Designing a minibinder for a bacterial enoyl-CoA hydratase/isomerase family protein

Target sequence: MTDQTATDQASTDRTATDRTANVPAANGVTGPYATLRVSVADGVARVVIDNPPLNLYDAGVLVDLDRFVDAVGGDDDVRVIVFDSADPDFFLAHGDMTTVDDPDAFARLPVATGGNGEMNPMMRLHERVRALPQVTVGVLRGLARGGGAELLSALDMRFAALEHAGLSQVECGMGIIPGAGGTAYLPRLVGRARALEIVLGWQLVDAATAERVGWVNRAVPGAELDHVVDALAARVAALPPGVARTAVAAVDAAADDLAHGLREANAGFGALFAEPAAAELTRAALAAGAHTREGERRLEAVVAGLRRDGV

Starting binder sequence: MKLTEDKRERLENLRVFIELYDSDFSGWYSRAFEYIVPGNPKLRKYAKKFDKKGILKVIDEYLAA

Here is the predicted structure of the unmutated complex.
């Protein structure tokens, strides 16, 4: 009944009221959505942005992404989120330029984190994405501009198709600046000088260049892109509980303060090392060939084999 | 006019979205409807003004067919 909970009940609830009693399970994560197609399998949520005709990052996409982030954030069965596009030419083309004729359009958006005077709703959504407990991976087959490039920059990792993928922050060419995190995210990815070239130059950056400067992790032939991403997502989703989140937190903690980051990493390492799974996996790796010359030449394959056996 | 399965699914999902929200969204409804059911004059009018009742009625007529 209500929109929100269950008698309402007790209604739709887009806020946290009781996480354990009425968790909108994986069903809430998968929709329905007007602009996303979401499936979950083997700990991986695949979020395909599907907003024809151009995959604009418009109000529909922003609201649906907000709904998705709200639903997935408490779902411990989702370990990895892969963002992709149904449009072969556009991941997200850019923000909706018709808002120039309706300057209050963002203020009216029904999103959980709405604007608060310090950050606009799209920027706050991207910060919620950055705060997700799941590992996030972007798949870039075509172009992403403006807010679309900013969403990708907010993700933990990005992989691009070599042939046709590209990114830009086009805003300065239109008399504004990136408004959804690009001026903050880019220097952390590519360094200050390259970030200024991208922002002030506002030109399209192709996939090979994006890899070279660090905007994307890798540009690979388009035919290989799904395999590369699926293998990574599966490997991350299979990690013991807490491992991925602890590693991400340790990396993030070091970004602004190396000594603090080292202390956080040491604490996280110690906690994980004390878990039975770490000892079990380590002993199994030794039995399967770690510390032998042949096992060390292919240690990643040795370790992957351990997880198939349920350790 | 009979919708493809894809367009029917899109319209069903859009109906849920519209029921959840009372806000006009910067012309997004107009673009979404033009993709699903191009050239419908009632939907063009209702989407442009965000006439929620009118929108839902026309959607339900399509889905009932």
């Amino acid at each position: 009944m209500t929109d929100q909970t269950a008698t309402d009940q007790a209604s739709t609830d887009r806020t946290a009221t009781d996480r354990t009693a009425n968790v909108p399970a994986a069903n809430g994560v998968t929709g329905p959505y007007a602009t996303l197609r979401v499936s979950v399998a083997d700990g991986v949520a695949r979020v395909v942005i599907d907003n024809p005709p151009l995959n604009l990052y418009d109000a529909g996409v922003l609201v649906d992404l907000d709904r998705f982030v709200d639903a997935v954030g408490g779902d411990d069965d989702v370990r990895v989120i892969v963002f992709d596009s149904a449009d072969p030419d556009f991941f997200l083309a850019h923000g909706d330029m018709t808002t120039v004729d309706d300057p209050d359009a963002f203020a009216r958006l029904p999103v959980a984190t709405g604007g608060n005077g310090e950050m606009n709703p799209m920027m706050r959504l991207h910060e919620r994405v950055r705060a997700l407990p799941q590992v996030t991976v972007g798949v870039l087959r075509g172009l992403a501009r403006g807010g679309g490039a900013e969403l990708l920059s907010a993700l933990d990792m990005r992989f691009a198709a070599l042939e046709h993928a590209g990114l830009s922050q086009v805003e300065c060419g239109m008399g504004i600046i990136p408004g959804a995190g690009g001026t903050a995210y880019l220097p952390r990815l590519v360094g200050r000088a390259r970030a200024l070239e991208i922002v002030l130059g506002w030109q399209l950056v192709d996939a090979a260049t994006a890899e070279r400067v660090g905007w994307v992790n890798r540009a690979v032939p388009g035919a290989e892109l799904d395999h590369v991403v699926d293998a990574l997502a599966a490997r991350v989703a299979a990690l013991p509980p807490g491992v991925a989140r602890t590693a991400v937190a340790a990396v993030d903690a070091a970004a602004d303060d190396l000594a603090h980051g080292l202390r956080e990493a040491n604490a996280g390492f110690g906690a994980l090392f004390a878990e039975p799974a770490a000892a079990e996996l380590t002993r199994a790796a030794l039995a399967a060939g770690a510390h032998t010359r042949e096992g060390e030449r292919r240690l990643e394959a040795v370790v992957a084999g351990l997880r198939r056996d349920g350790v | 006019m009979k919708l493809t399965e894809d367009k029917r699914e899109r319209l069903e999902n859009l109906r849920v979205f519209i029921e959840l929200y009372d806000s006009d969204f910067s012309g997004w409804y107009s673009r979404a409807f033009e993709y699903i059911v191009p050239g419908n004059p009632k939907l063009r009018k209702y989407a442009k003004k965000f006439d929620k009742k009118g929108i839902l009625k026309v959607i339900d007529e399509y889905l009932a067919a």

All structures here are computed rather than measured, as is every judgment of whether a change helps, harms or maintains binding.

1. What does R31N do in the binder's second helix? Prediction: binding is weaker, and the starting design stays. R31 forms salt bridges with target D58 and D96 and rests against L56. The mutant cannot be placed reliably, but a short, neutral asparagine probably cannot replace that reach or charge.

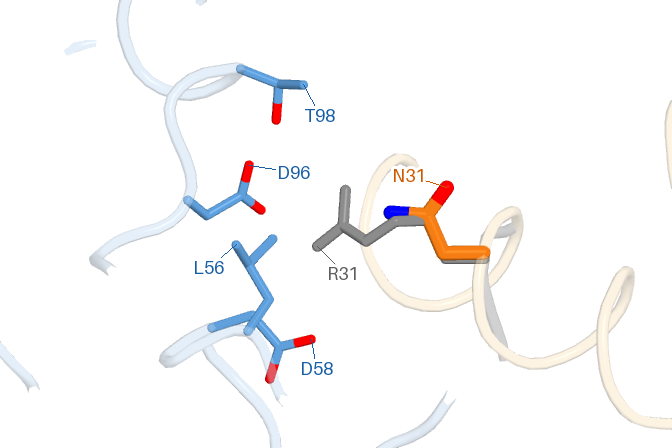
R31N beside target L56, D58 and D96, with the old side chain gray, the new one orange and target residues blue. Here and below, any dashes link polar atoms that lie close in one sampled model; the text counts only contacts that most of the models share.

2. How does L20F, in the binder's first helix, fare? Prediction: it weakens binding and is dropped. L20 only grazes target R67, and the mutant has no dependable pose. A rigid ring may fit poorly here, though the contacts do not establish why.

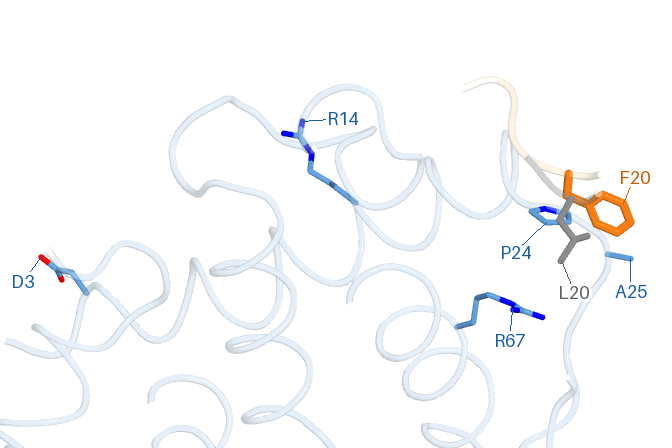
L20F near target P24, A25 and R67.

3. What follows from W28F in the second helix? Prediction: binding strengthens, making this the best design so far. Phenylalanine keeps tryptophan's contacts with target A34, T35, D58 and G60 but gives up its hydrogen bonds to N51 and D58. Binder S23 also gains contact with target P110. Ring fit seems to matter more here than hydrogen bonding.

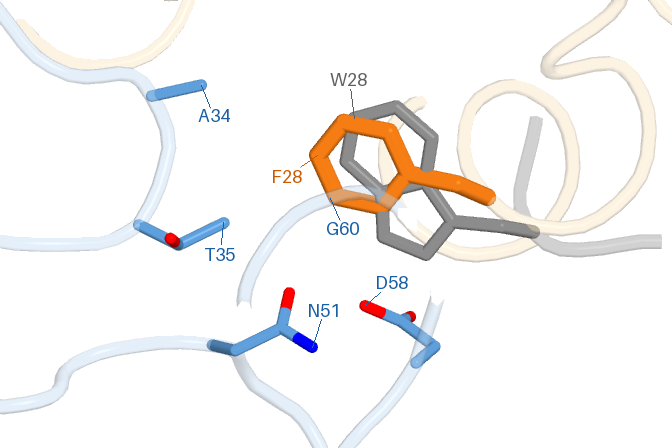
W28F among target A34, T35, N51, D58 and G60.

4. What is the effect of R10Y in the first helix? Prediction: binding is much weaker, so R10 stays. Arginine forms a salt bridge with target D50 and touches P52, although it lies near the like-charged R37. Tyrosine touches both D50 and P52 and hydrogen-bonds to D50, apparently a poor exchange for the charge pair.

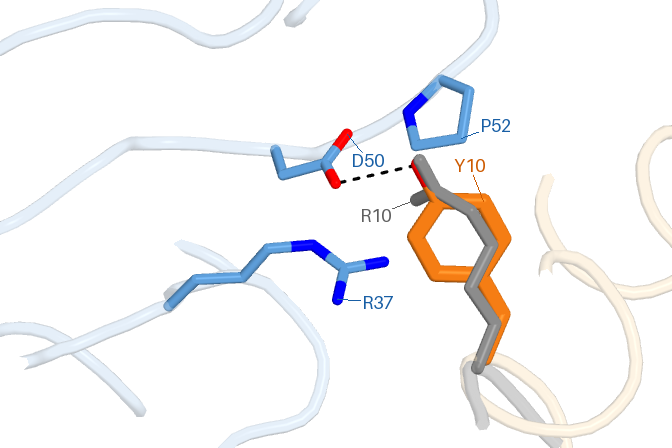
R10Y with target R37, D50 and P52.

5. And R10M at the same position? Prediction: this too greatly weakens binding and is discarded. Methionine is long and flexible but cannot form a salt bridge with target D50, and the mutant's placement is uncertain. Both replacements suggest that the positive charge is worth any repulsion from target R37.

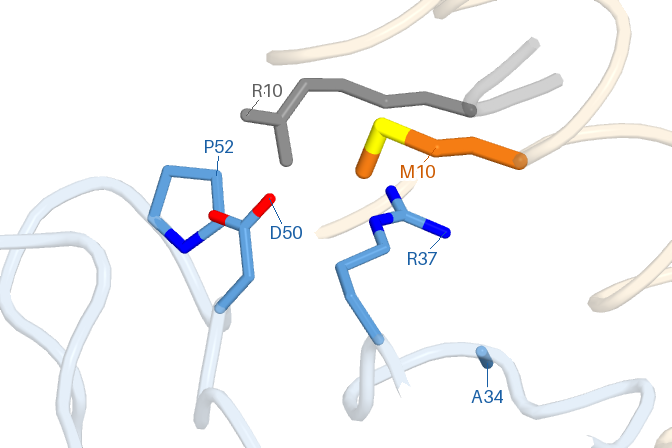
R10M near target R37, D50 and P52.

6. What does S23T do in the loop between the first two helices? Prediction: binding is stronger, and this becomes the best design so far. Serine touches target P110, whereas threonine only brushes R108. Binder S26 gains a hydrogen bond to target D102, while binder D6 and E9 lose their salt bridges to target R37. These mixed changes do not clearly explain the gain.

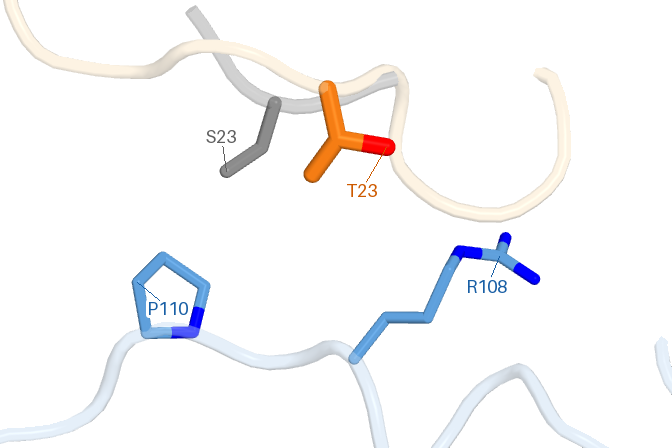
S23T beside target R108 and P110.

7. How does F25V in that loop compare? Prediction: binding weakens sharply, so F25 is kept. The ring spans target A59, L109 and P110, but valine reaches only A59. A new salt bridge from binder D24 to target R108 apparently cannot make up for the lost nonpolar contact.

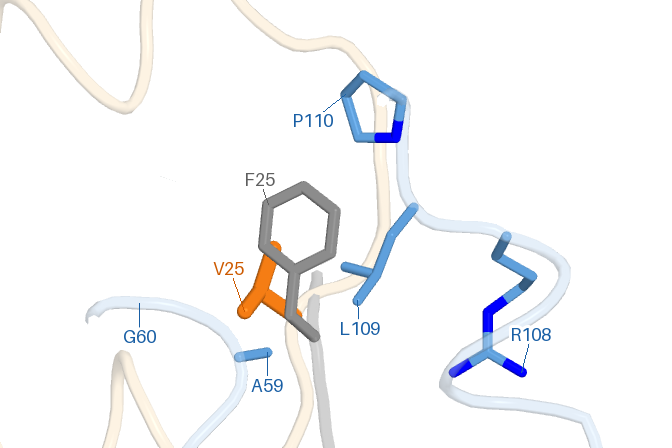
F25V with target A59, L109 and P110.

8. What happens with L20M/G27A/A32R/I55M? Prediction: the combination strengthens binding and is carried forward whole as the best design so far. M20 keeps leucine's contact with target R67 and adds V23. In the second helix, where G27 and A32 had no steady contacts, A27 grazes target D96 and T98, while R32 lies against N51 and P52, hydrogen-bonding to N51 and the P52 backbone. Position 55, in the fourth helix, has no steady target contact before or after. Binder D6 and E9 regain their salt bridges to target R37, and binder S26 loses its bond to target D102. No single substitution can be credited.

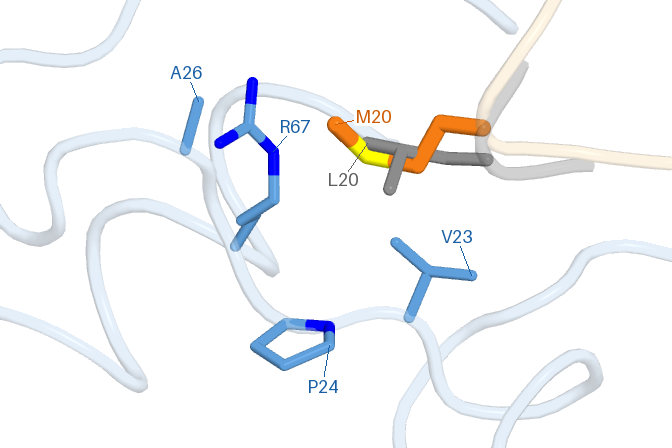
L20M near target V23, P24 and R67.

9. What does R32K change? Prediction: binding is about the same, and R32 is retained. Lysine keeps a hydrogen bond to target N51 but loses the close packing against N51 and P52 and the bond to the P52 backbone. Those extra contacts therefore seem dispensable.

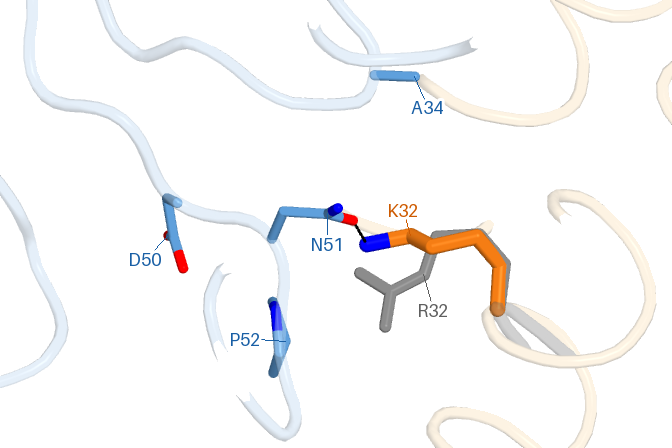
R32K near target N51 and P52, with the old binder laid onto the new pose.

10. How does L14V/Y21I/F25T/D51N fare? Prediction: binding is far weaker, and none of the substitutions is kept. Beforehand, the binder's loop residues Y21 and F25 both touch target V63 and P110, and F25 also reaches A59. Binder L14 grazes target A34, and binder D51 has no steady contact. The mutant has no trustworthy pose. Losing the rings is a plausible cause, consistent with F25V, but the effects cannot be separated.

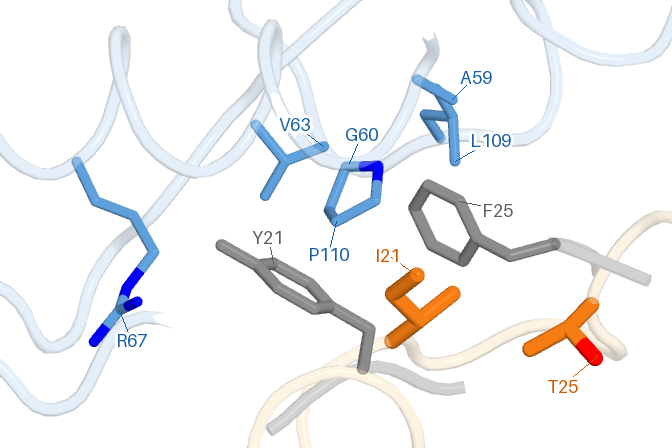
F25T and Y21I near target A59, V63 and P110.

11. What comes of V16F/F17A/D24W/F28S? Prediction: the set greatly weakens binding and is discarded. It removes the binder's F17 and F28 rings, which cover the target around A34 and G60. It also adds bulk at binder V16 and D24, which touch target P32 and R108 respectively. The mutant cannot be positioned with confidence, and any of these changes could contribute.

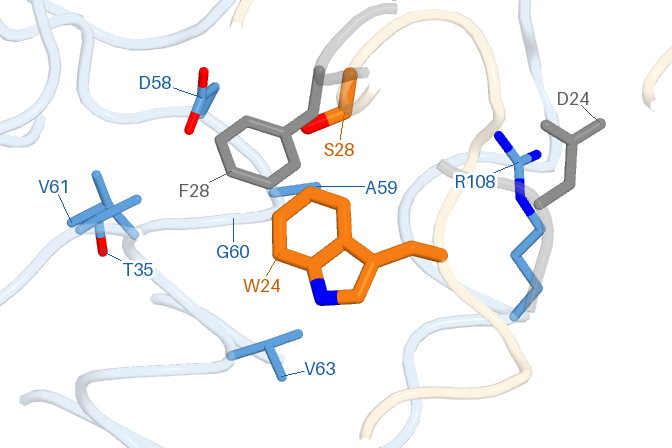
F28S and D24W near target D58, G60 and R108, with the mutant laid onto the earlier design's pose.

12. What does Y35R do in the second helix? Prediction: binding is much weaker, so Y35 stays. Tyrosine lies against target P52 and P53, while arginine touches only P52. The binder shifts, and its R32 loses contact with target P52. A flat ring probably suits these prolines better than a flexible, charged chain.

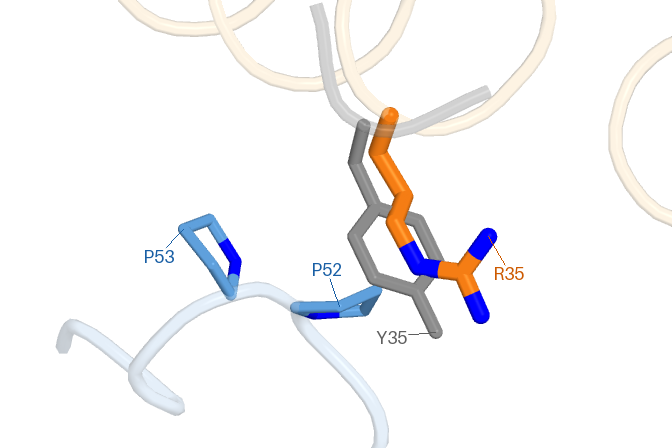
Y35R beside target P52 and P53.

13. What is the result of F17V in the first helix? Prediction: binding weakens greatly, and F17 remains. Phenylalanine reaches target A34, G60, V63 and D64, but valine reaches only A34. Binder F25 trades target A59 for L109, and binder R32 no longer rests against target P52. Valine seems too small to cover this patch.

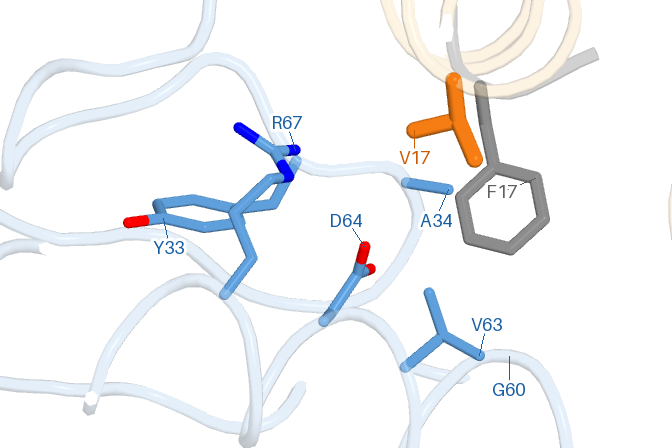
F17V among target A34, G60, V63 and D64.

14. How about N13G, also in the first helix? Prediction: binding is far weaker, so N13 is kept. Asparagine only skims target P32, Y33 and A34, and glycine still skims Y33 and A34. Binder R32 moves its backbone hydrogen bond from target P52 to A34. Such small changes do not explain the loss, but glycine may destabilize the helix.

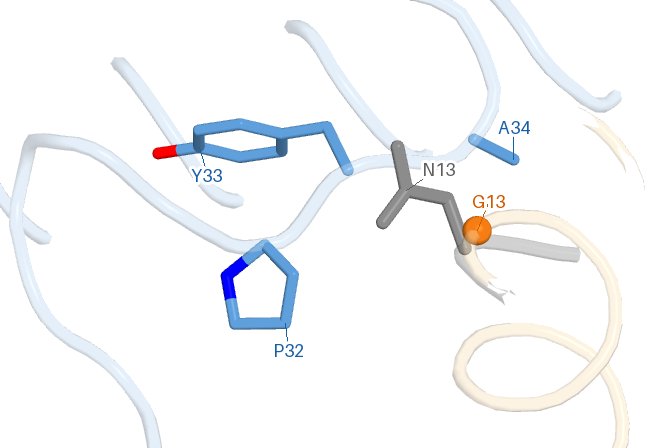
N13G near target P32, Y33 and A34.

15. What does D24G do in the loop? Prediction: it weakens binding, and D24 stays. D24 rests against target R108 and makes a backbone hydrogen bond with it, whereas glycine merely brushes L109. Binder F25 gains contact with target L109, and binder T23 loses target P110. A more flexible loop may hold this edge less well.

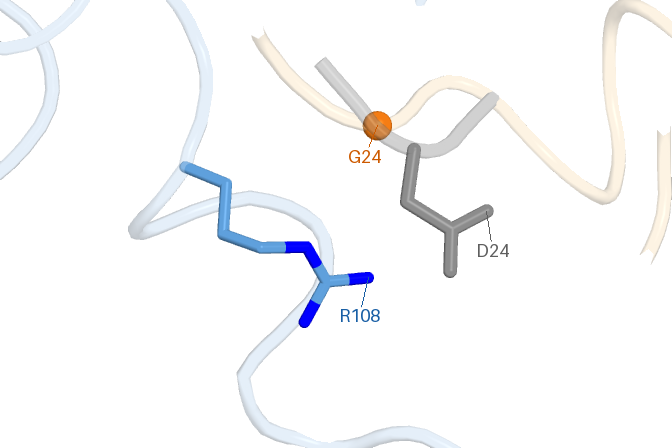
D24G beside target R108.

The best design overall is mutant 8, carrying L20M/S23T/G27A/W28F/A32R/I55M. Its predicted binding is far stronger than the starting design's, and its interface is modelled with confidence.

Final binder sequence: MKLTEDKRERLENLRVFIEMYDTDFSAFYSRRFEYIVPGNPKLRKYAKKFDKKGMLKVIDEYLAA

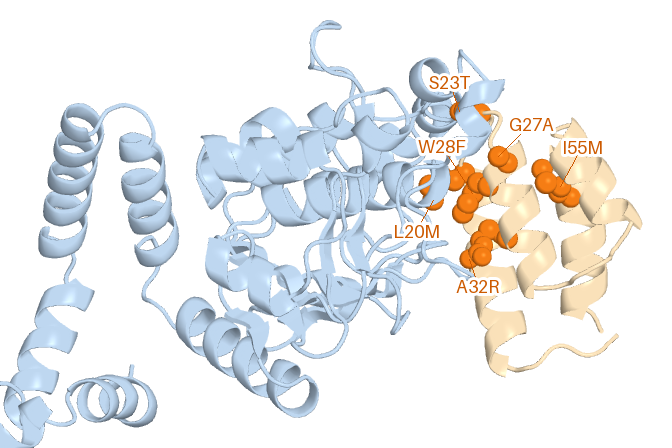
The final complex, with the target pale blue, the binder pale orange and side chains that differ from the start as orange spheres.

For this target, the predictions favor aromatic rings flanked by well-placed charges. Binder F17 and F28 cover the target around A34 and G60, with phenylalanine preferred to tryptophan at 28. Binder F25 lies over target A59, V63 and P110, and binder Y35 over target P52 and P53. Binder R10 supplies positive charge to target D50, and binder R31 to target D58 and D96.

The predictions also favor threonine over serine at binder position 23 and accept arginine or lysine at 32. Methionine at 20 has support only as part of a group. They disfavor shrinking the rings at 17 or 25, neutralizing 10 or 31, and placing arginine at 35, phenylalanine at 20, or glycine at 13 or 24.